Redesigning a minibinder against a bis(5'-nucleosyl)-tetraphosphatase

The binder covers a surface of helices and loops on the symmetrical bis(5'-nucleosyl)-tetraphosphatase of Oceanirhabdus, where exposed tyrosines lie among charged side chains. The binder has 63 residues and meets this surface mainly through its second, third and fourth helices and its C-terminus. All structures here are computed, and effects on binding are inferred from those models rather than measured.

Target: MLEININEIKEYVEKILPNKRMKHTEGVRETALKLAKEYGCDEKKVEIAALLHDVGKYLHRDVLVDIIKFEDENKRRILQAEPQVYHGFGSAYLAERDLGITDTEILNAIKYHTTGRERMSLLDKIIYIADYIEPNRCFEGVEEIRGIAFKNIDESVLKAMNNTIKYIVDNNGIIDYDTILARNYFLMDWGE

Starting binder: MKEEIIAALDEFLRDLEEEGNARAALRVQWDANDKFAGTEEGLELLQEMEDRIVEHGHWEYVR

The two are predicted to dock like this:
């Protein structure tokens, strides 16, 4: 049972994030809680993960390199070149260090909210898609994905992930391995 | 500090507007993050950069 007070977490996040990022964070919290009710996910875990998902957003690159000890050389190179890909790992680190959060379901949802991962949990999916569709997002097509999210969360996550991959390719960006693994897992698991 | 912040924003905007390649602007943003993120003024700069990235249709970079 988690013993951490939600208000303590909110106060922690408010000291770290600038106002507009805090508005985004509140949008994610609200959306994630609605999804949690729809799909039957632990609402306290969902709220904690949503509140904390971005607290590592502005960590310095050298700090991220120091706290993220990838054994895979290619992931180390991606981290050096595009540190924003891994701010979720930074957020999970801060959640554990500063708030004593050790629940691996919560930490993984925070950690992988940008890339996804192979075998995403329901909590992972909720945080991933809430970050994509929260009310402050205004990109074209977002309303369609919002509708899908409340009917079929797997379809919504896959569609968002496909959009992100297409965007990265169109802009000659680097695709993290976890996004590929996550996407392939959805497609193979979907038939099961 | 203030002059450095203005210079960083100007460099960022030149890359974002002139090249059509948001990745160059993102590198400037990350350099600014590494230099300025520890201050309230620096976080305001980073938020302005994020707003401008979104205005140019690149919201995926500021997720």
């Amino acid at each position: 049972m988690l013993e951490i007070n939600i208000n303590e977490i909110k106060e922690y996040v408010e000291k770290i994030l600038p106002n507009k990022r805090m508005k985004h964070t509140e949008g994610v919290r609200e959306t994630a809680l609605k999804l949690a009710k729809e799909y039957g996910c632990d609402e306290k875990k969902v709220e904690i993960a949503a509140l904390l998902h971005d607290v590592g957003k502005y960590l310095h690159r050298d700090v991220l390199v120091d706290i993220i000890k990838f054994e895979d050389e290619n992931k180390r190179r991606i981290l050096q070149a595009e540190p924003q890909v891994y701010h979720g790992f930074g957020s999970a680190y801060l959640a554990e260090r500063d708030l004593g959060i050790t629940d691996t379901e919560i930490l993984n949802a925070i950690k992988y909210h940008t890339t996804g991962r192979e075998r995403m949990s329901l909590l992972d999916k909720i945080i991933y898609i809430a970050d994509y569709i929260e009310p402050n997002r205004c990109f074209e097509g977002v309303e369609e994905i919002r509708g899908i999210a409340f009917k079929n969360i797997d379809e919504s996550v896959l569609k968002a992930m496909n959009n992100t991959i297409k965007y990265i390719v169109d802009n000659n960006g680097i695709i993290d391995y976890d996004t590929i693994l996550a996407r392939n897992y959805f497609l193979m698991d979907w038939g099961e | 500090m203030k002059e450095e912040i203005i210079a960083a924003l100007d460099e960022f905007l030149r890359d974002l507007e002139e090249e059509g390649n948001a990745r160059a602007a993102l590198r400037v943003q990350w350099d600014a993050n590494d230099k300025f993120a520890g201050t309230e003024e620096g976080l305001e700069l980073l938020q302005e950069m994020e707003d401008r990235i979104v205005e140019h249709g690149h919201w995926e970079y500021v997720r």

Each mutant is made from, and compared with, the current lead, initially the starting binder. Edited positions always belong to the binder.

1. The mutant with p.Trp30Tyr and p.Asp51Glu ranks higher and becomes the current lead. In helix 2, Trp30 lies against target Pro83 and Gln84, hydrogen-bonding to the latter. Tyr30 gives up that bond but also reaches target Glu82. In helix 3, the longer Glu51 preserves the salt bridge to target Lys20. Both edits conserve the general chemistry, and either could supply the gain.

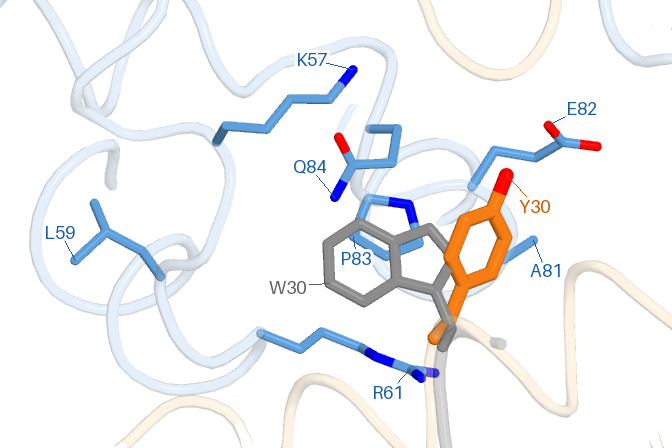
The p.Trp30Tyr site near target Glu82, Pro83 and Gln84, with the old side chain gray, the new one orange and target residues blue. Dashes in these pictures mark polar contacts in a single prediction; only those that persist from model to model count as bonds in the text.

2. Combining p.Glu60Ala and p.Tyr61Gln is predicted to be severely damaging. In the current lead, both helix 4 residues rest against target Tyr167, and Glu60 hydrogen-bonds to target Tyr132 and Thr164. The mutant cannot be placed reliably, so its contacts are unknown. Shrinking two neighbors at once may remove too much support.

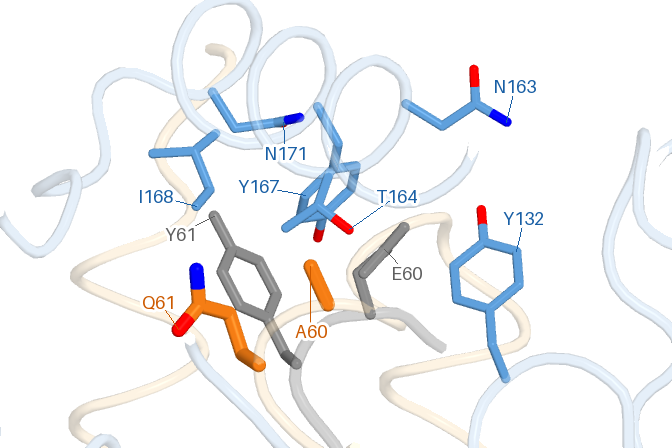
The p.Glu60Ala and p.Tyr61Gln sites beside target Tyr132, Thr164 and Tyr167.

3. With p.Asn33Arg and p.Glu60Val, the design ranks far lower. Asn33, in helix 2, hydrogen-bonds to the backbone of target Tyr58 and Leu59; arginine keeps only the Leu59 bond. Val60 touches target Tyr167 and Ile168 but cannot make glutamate's hydrogen bonds. Binder Tyr30 also leaves target Glu82 and Pro83, suggesting that the disturbance spreads along helix 2.

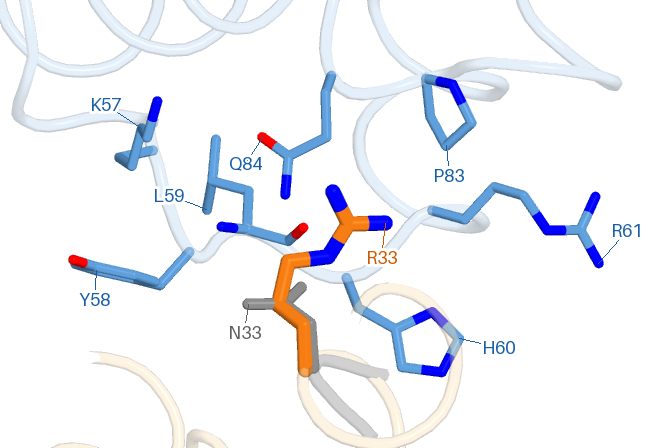
The p.Asn33Arg site with target Tyr58, Leu59 and His60.

4. The pair p.Asn33Tyr and p.Gln47Tyr ranks far lower. It replaces two amides that bond to target backbone: Asn33 at Tyr58 and Leu59, and Gln47, in helix 3, at Asn19 and Lys20. No dependable binding arrangement emerges. Bulky rings plausibly fit poorly where slimmer side chains approach the main chain so closely.

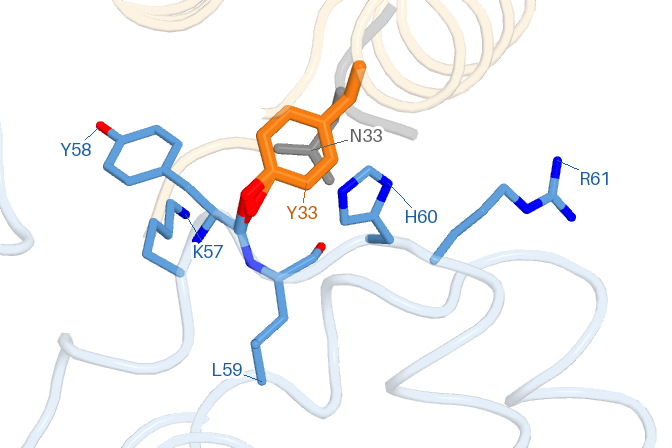
The p.Asn33Tyr site beside target residues Lys57 to Arg61.

5. Together, p.Leu9Phe and p.Glu60Ile are predicted to be strongly damaging. Position 9, in helix 1, has no stable target contact with either side chain. Ile60 stays against target Thr164 and Tyr167 but loses the hydrogen bonds to Tyr132 and Thr164. That loss could matter, or phenylalanine could disturb the binder's own fold; this mutant cannot distinguish the two.

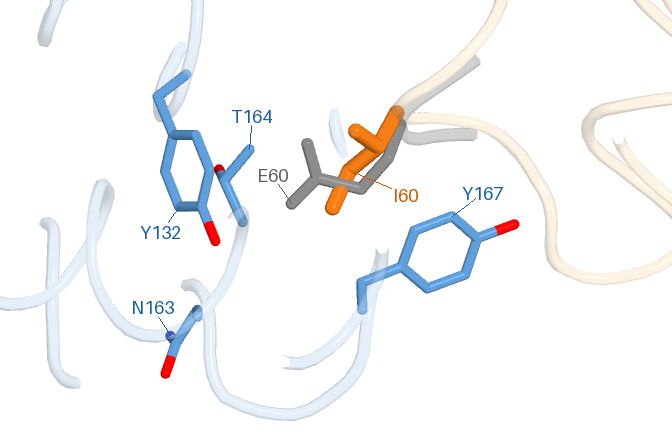
The p.Glu60Ile site with target Tyr132, Thr164 and Tyr167.

6. The mutant carrying p.Arg23Met and p.Gly57Ser ranks far lower. Arg23, in helix 2, forms a salt bridge with target Glu82 and bonds to the backbone of target Asn172. Methionine does neither, settling against target Tyr167, Asn171 and Gly173. Loop residue Ser57 gains a backbone hydrogen bond to Tyr167, but the binder shifts, and its Asp34 loses a salt bridge to target Arg61. The new contacts apparently fail to compensate.

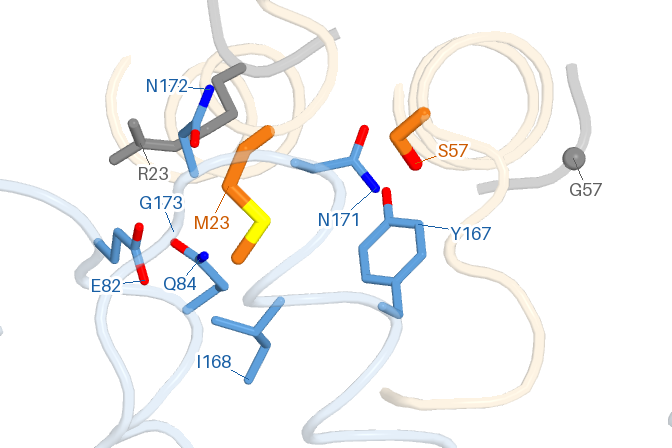
The p.Arg23Met and p.Gly57Ser sites near target Glu82, Tyr167 and Asn172.

7. Introducing p.His58Asn and p.Glu60Val is predicted to be damaging. In helix 4, Asn58 retains histidine's hydrogen bond to target Tyr167 but not its close packing. Val60 touches Tyr167 while losing target Tyr132 and Thr164. Both side chains are smaller, and probably cover this patch less well.

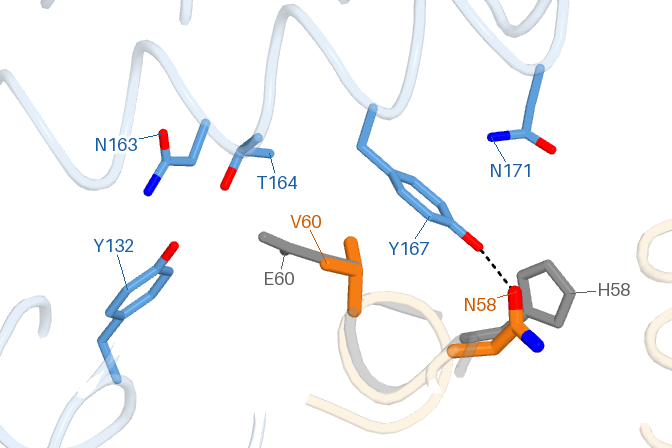
The p.His58Asn and p.Glu60Val sites beside target Tyr132, Thr164 and Tyr167.

8. A mutant with p.Asn33Leu and p.His58Val ranks far lower. Leu33 lies against target Tyr58 and Gln84, and Val58 against target Tyr167, but neither side chain can hydrogen-bond. The binder moves, and its Trp59 loses target Arg137. Nonpolar contact seems a poor substitute for directional bonds at one or both sites.

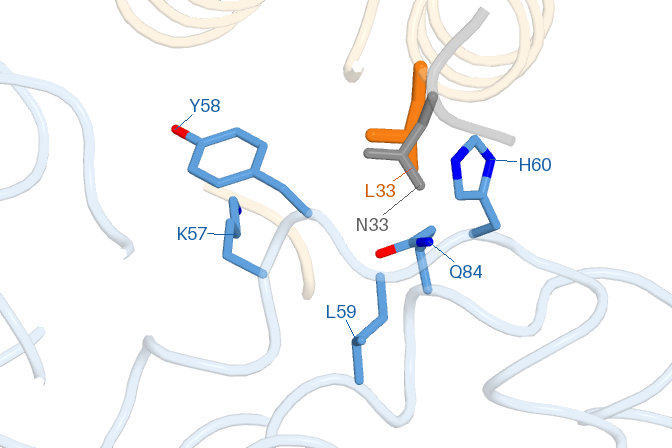
The p.Asn33Leu site with target Tyr58, Leu59 and Gln84.

9. The edits p.Tyr30Phe and p.Asn33Asp are predicted to be highly damaging. Lacking the hydroxyl, Phe30 trades target Glu82, Pro83 and Gln84 for target Arg61. Asp33 bonds to target His60 instead of the Tyr58 and Leu59 backbone, perhaps because a carboxylate cannot donate hydrogen bonds as an amide does. Binder Asp31 also loses its salt bridge to Arg61.

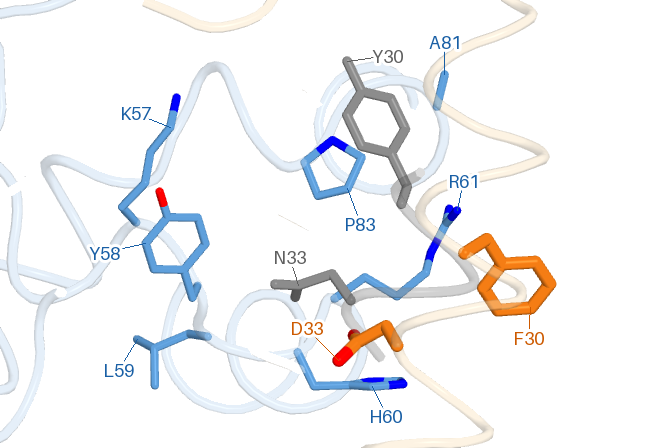
The p.Tyr30Phe and p.Asn33Asp sites near target His60, Arg61 and Pro83.

10. With p.Gln47Thr and p.Glu60Ala, the mutant ranks lower. Thr47 still touches target Lys20 but loses Pro18 and the backbone bonds to Asn19 and Lys20. Ala60 keeps only target Tyr167. Short side chains appear to lack the necessary reach, despite new hydrogen bonds between binder Arg63 and target Tyr128.

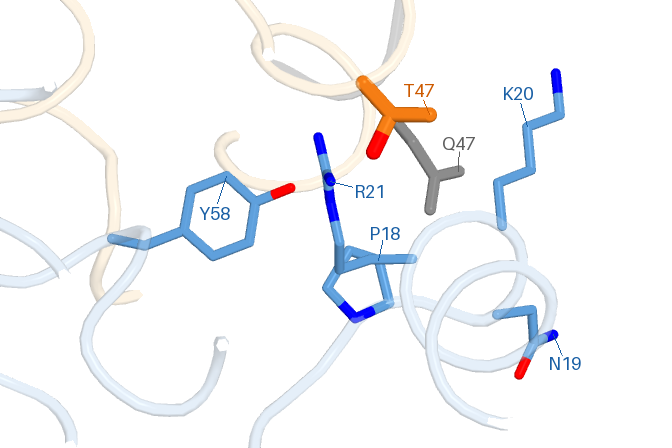
The p.Gln47Thr site beside target Pro18, Asn19 and Lys20.

11. The combination of p.Gln29Tyr and p.Glu60Ile is predicted to be advantageous and becomes the current lead. Gln29, in helix 2, has no lasting target contact, whereas Tyr29 reaches target Gln84. Binder Tyr30 gains a hydrogen bond to target Glu82. Ile60 again sits against target Thr164 and Tyr167. Glutamate's hydrogen bonds are therefore dispensable in this setting, which casts suspicion on p.Leu9Phe in mutant 5, although Tyr29 might be offsetting a cost of isoleucine.

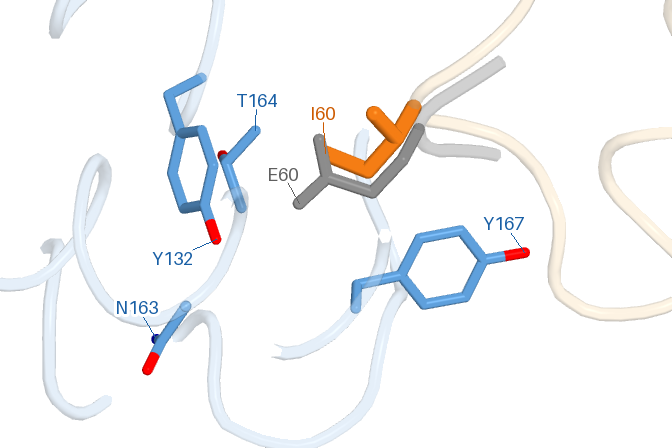
The p.Glu60Ile site among target Tyr132, Asn163, Thr164 and Tyr167.

12. The pair p.Arg14Tyr and p.Glu55Arg is predicted to be tolerated, ranking about level with the current lead, which is retained. These positions, in helices 1 and 3, make no persistent target contact before or after, consistent with the lack of effect.

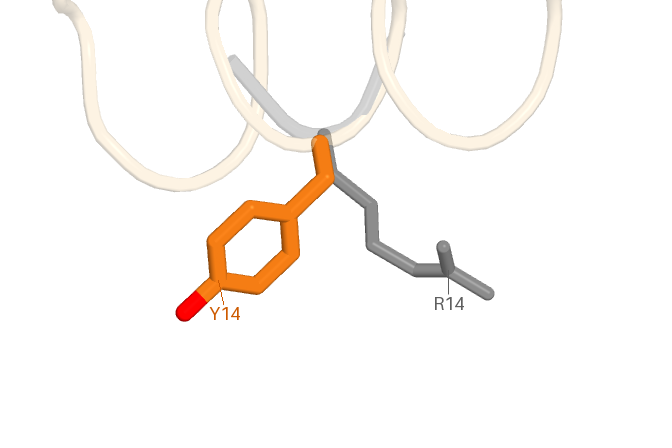
The p.Arg14Tyr site, with no target residue near enough to draw.

13. The mutant with p.Arg23His and p.Leu46Pro ranks far lower. In the current lead, Arg23 pairs with target Glu82 and Leu46 lies against target Tyr58. The mutant has no trustworthy placement. Histidine is shorter and usually uncharged, while proline lacks a backbone hydrogen-bond donor and may break helix 3.

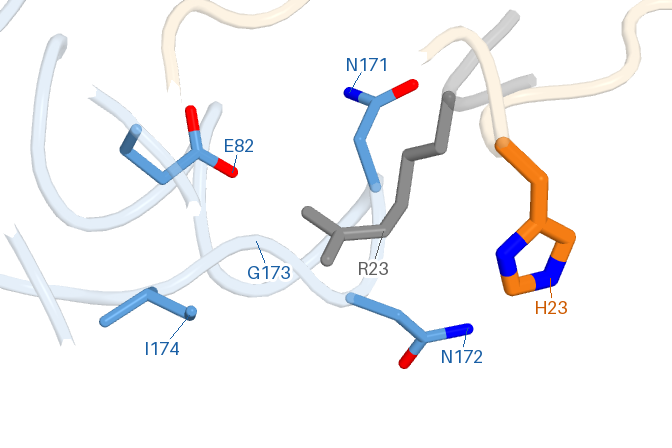
The p.Arg23His mutant overlaid on the earlier design's pose, near target Glu82, Asn172 and Gly173.

14. Pairing p.Glu55Arg with p.Tyr61Glu ranks higher, giving a new current lead. Arg55 remains off the interface. Glu61 preserves contact with target Tyr167 and adds a hydrogen bond to it. Since p.Glu55Arg accompanied no change in mutant 12, Glu61 is the likelier contributor. However, it brings negative charge near target Glu82, which loses its bonds to binder Arg23 and Tyr30, so the contacts only partly explain the gain.

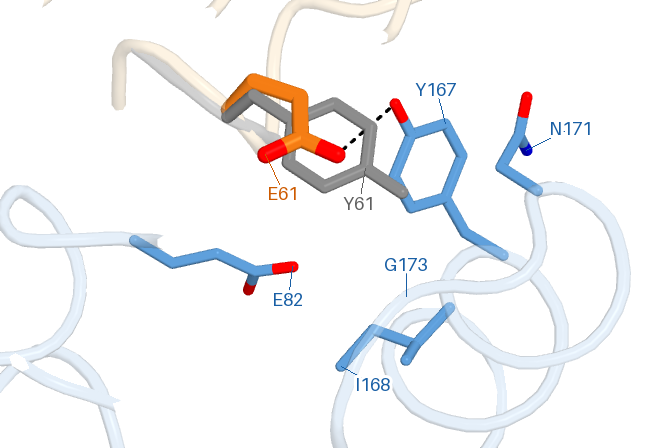
The p.Tyr61Glu site with target Glu82, Tyr167 and Asn171.

15. Combining p.Arg23Leu and p.Asn33His is predicted to be damaging. Position 23 now only grazes the target with either side chain. His33 bonds to target Gln84 and the Lys57 backbone instead of the Leu59 backbone. Meanwhile, binder Tyr29 loses Gln84, and Tyr30 loses target Glu82 and Pro83, suggesting that histidine displaces its aromatic neighbors.

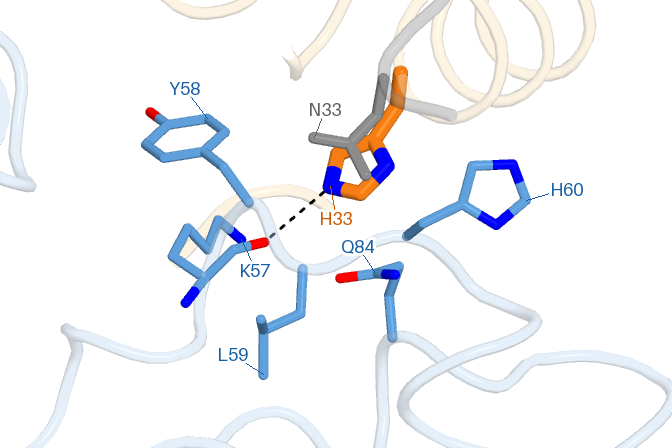
The p.Asn33His site beside target Lys57, Tyr58, Leu59 and Gln84.

Mutant 14 is the best design overall. It ranks far higher than the starting binder, has a confidently modelled interface, and carries p.Gln29Tyr, p.Trp30Tyr, p.Asp51Glu, p.Glu55Arg, p.Glu60Ile and p.Tyr61Glu.

Final binder: MKEEIIAALDEFLRDLEEEGNARAALRVYYDANDKFAGTEEGLELLQEMEERIVRHGHWIEVR

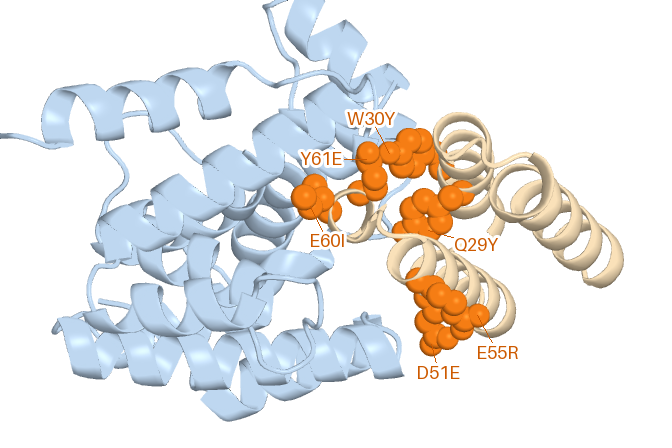
The final complex, with the target pale blue, the binder pale orange and side chains that differ from the start as orange spheres.

On helix 2, the predictions favor tyrosines at 29 and 30 against the target's Glu82 to Gln84 stretch, and aspartates at 31 and 34 facing target Arg61. Position 33 appears to need a small amide that bonds to target backbone: every mutant replacing Asn33 ranks lower, though each carries a second edit.

On helix 3, the favored design places leucines at 43 and 46 against target Tyr58, glutamine at 47 by the Lys20 backbone, and glutamates at 50 and 51 opposite target Arg21 and Lys20. On helix 4, His58, Ile60 and Glu61 surround target Tyr167, combining packing with hydrogen bonds. The unedited Trp59 meets target Tyr132, Arg137 and Phe139, while Val62 and Arg63 bond through their backbone to target Arg21 and Lys57, and Arg63 pairs with target Asp131.

With the caution that all edits come in pairs, the predictions argue against replacing Asn33 or Gln47, shrinking residues 58 or 60, enlarging Leu9, and putting proline into helix 3. Replacing Arg23 also accompanies only lower rankings, although the final design does without its salt bridge.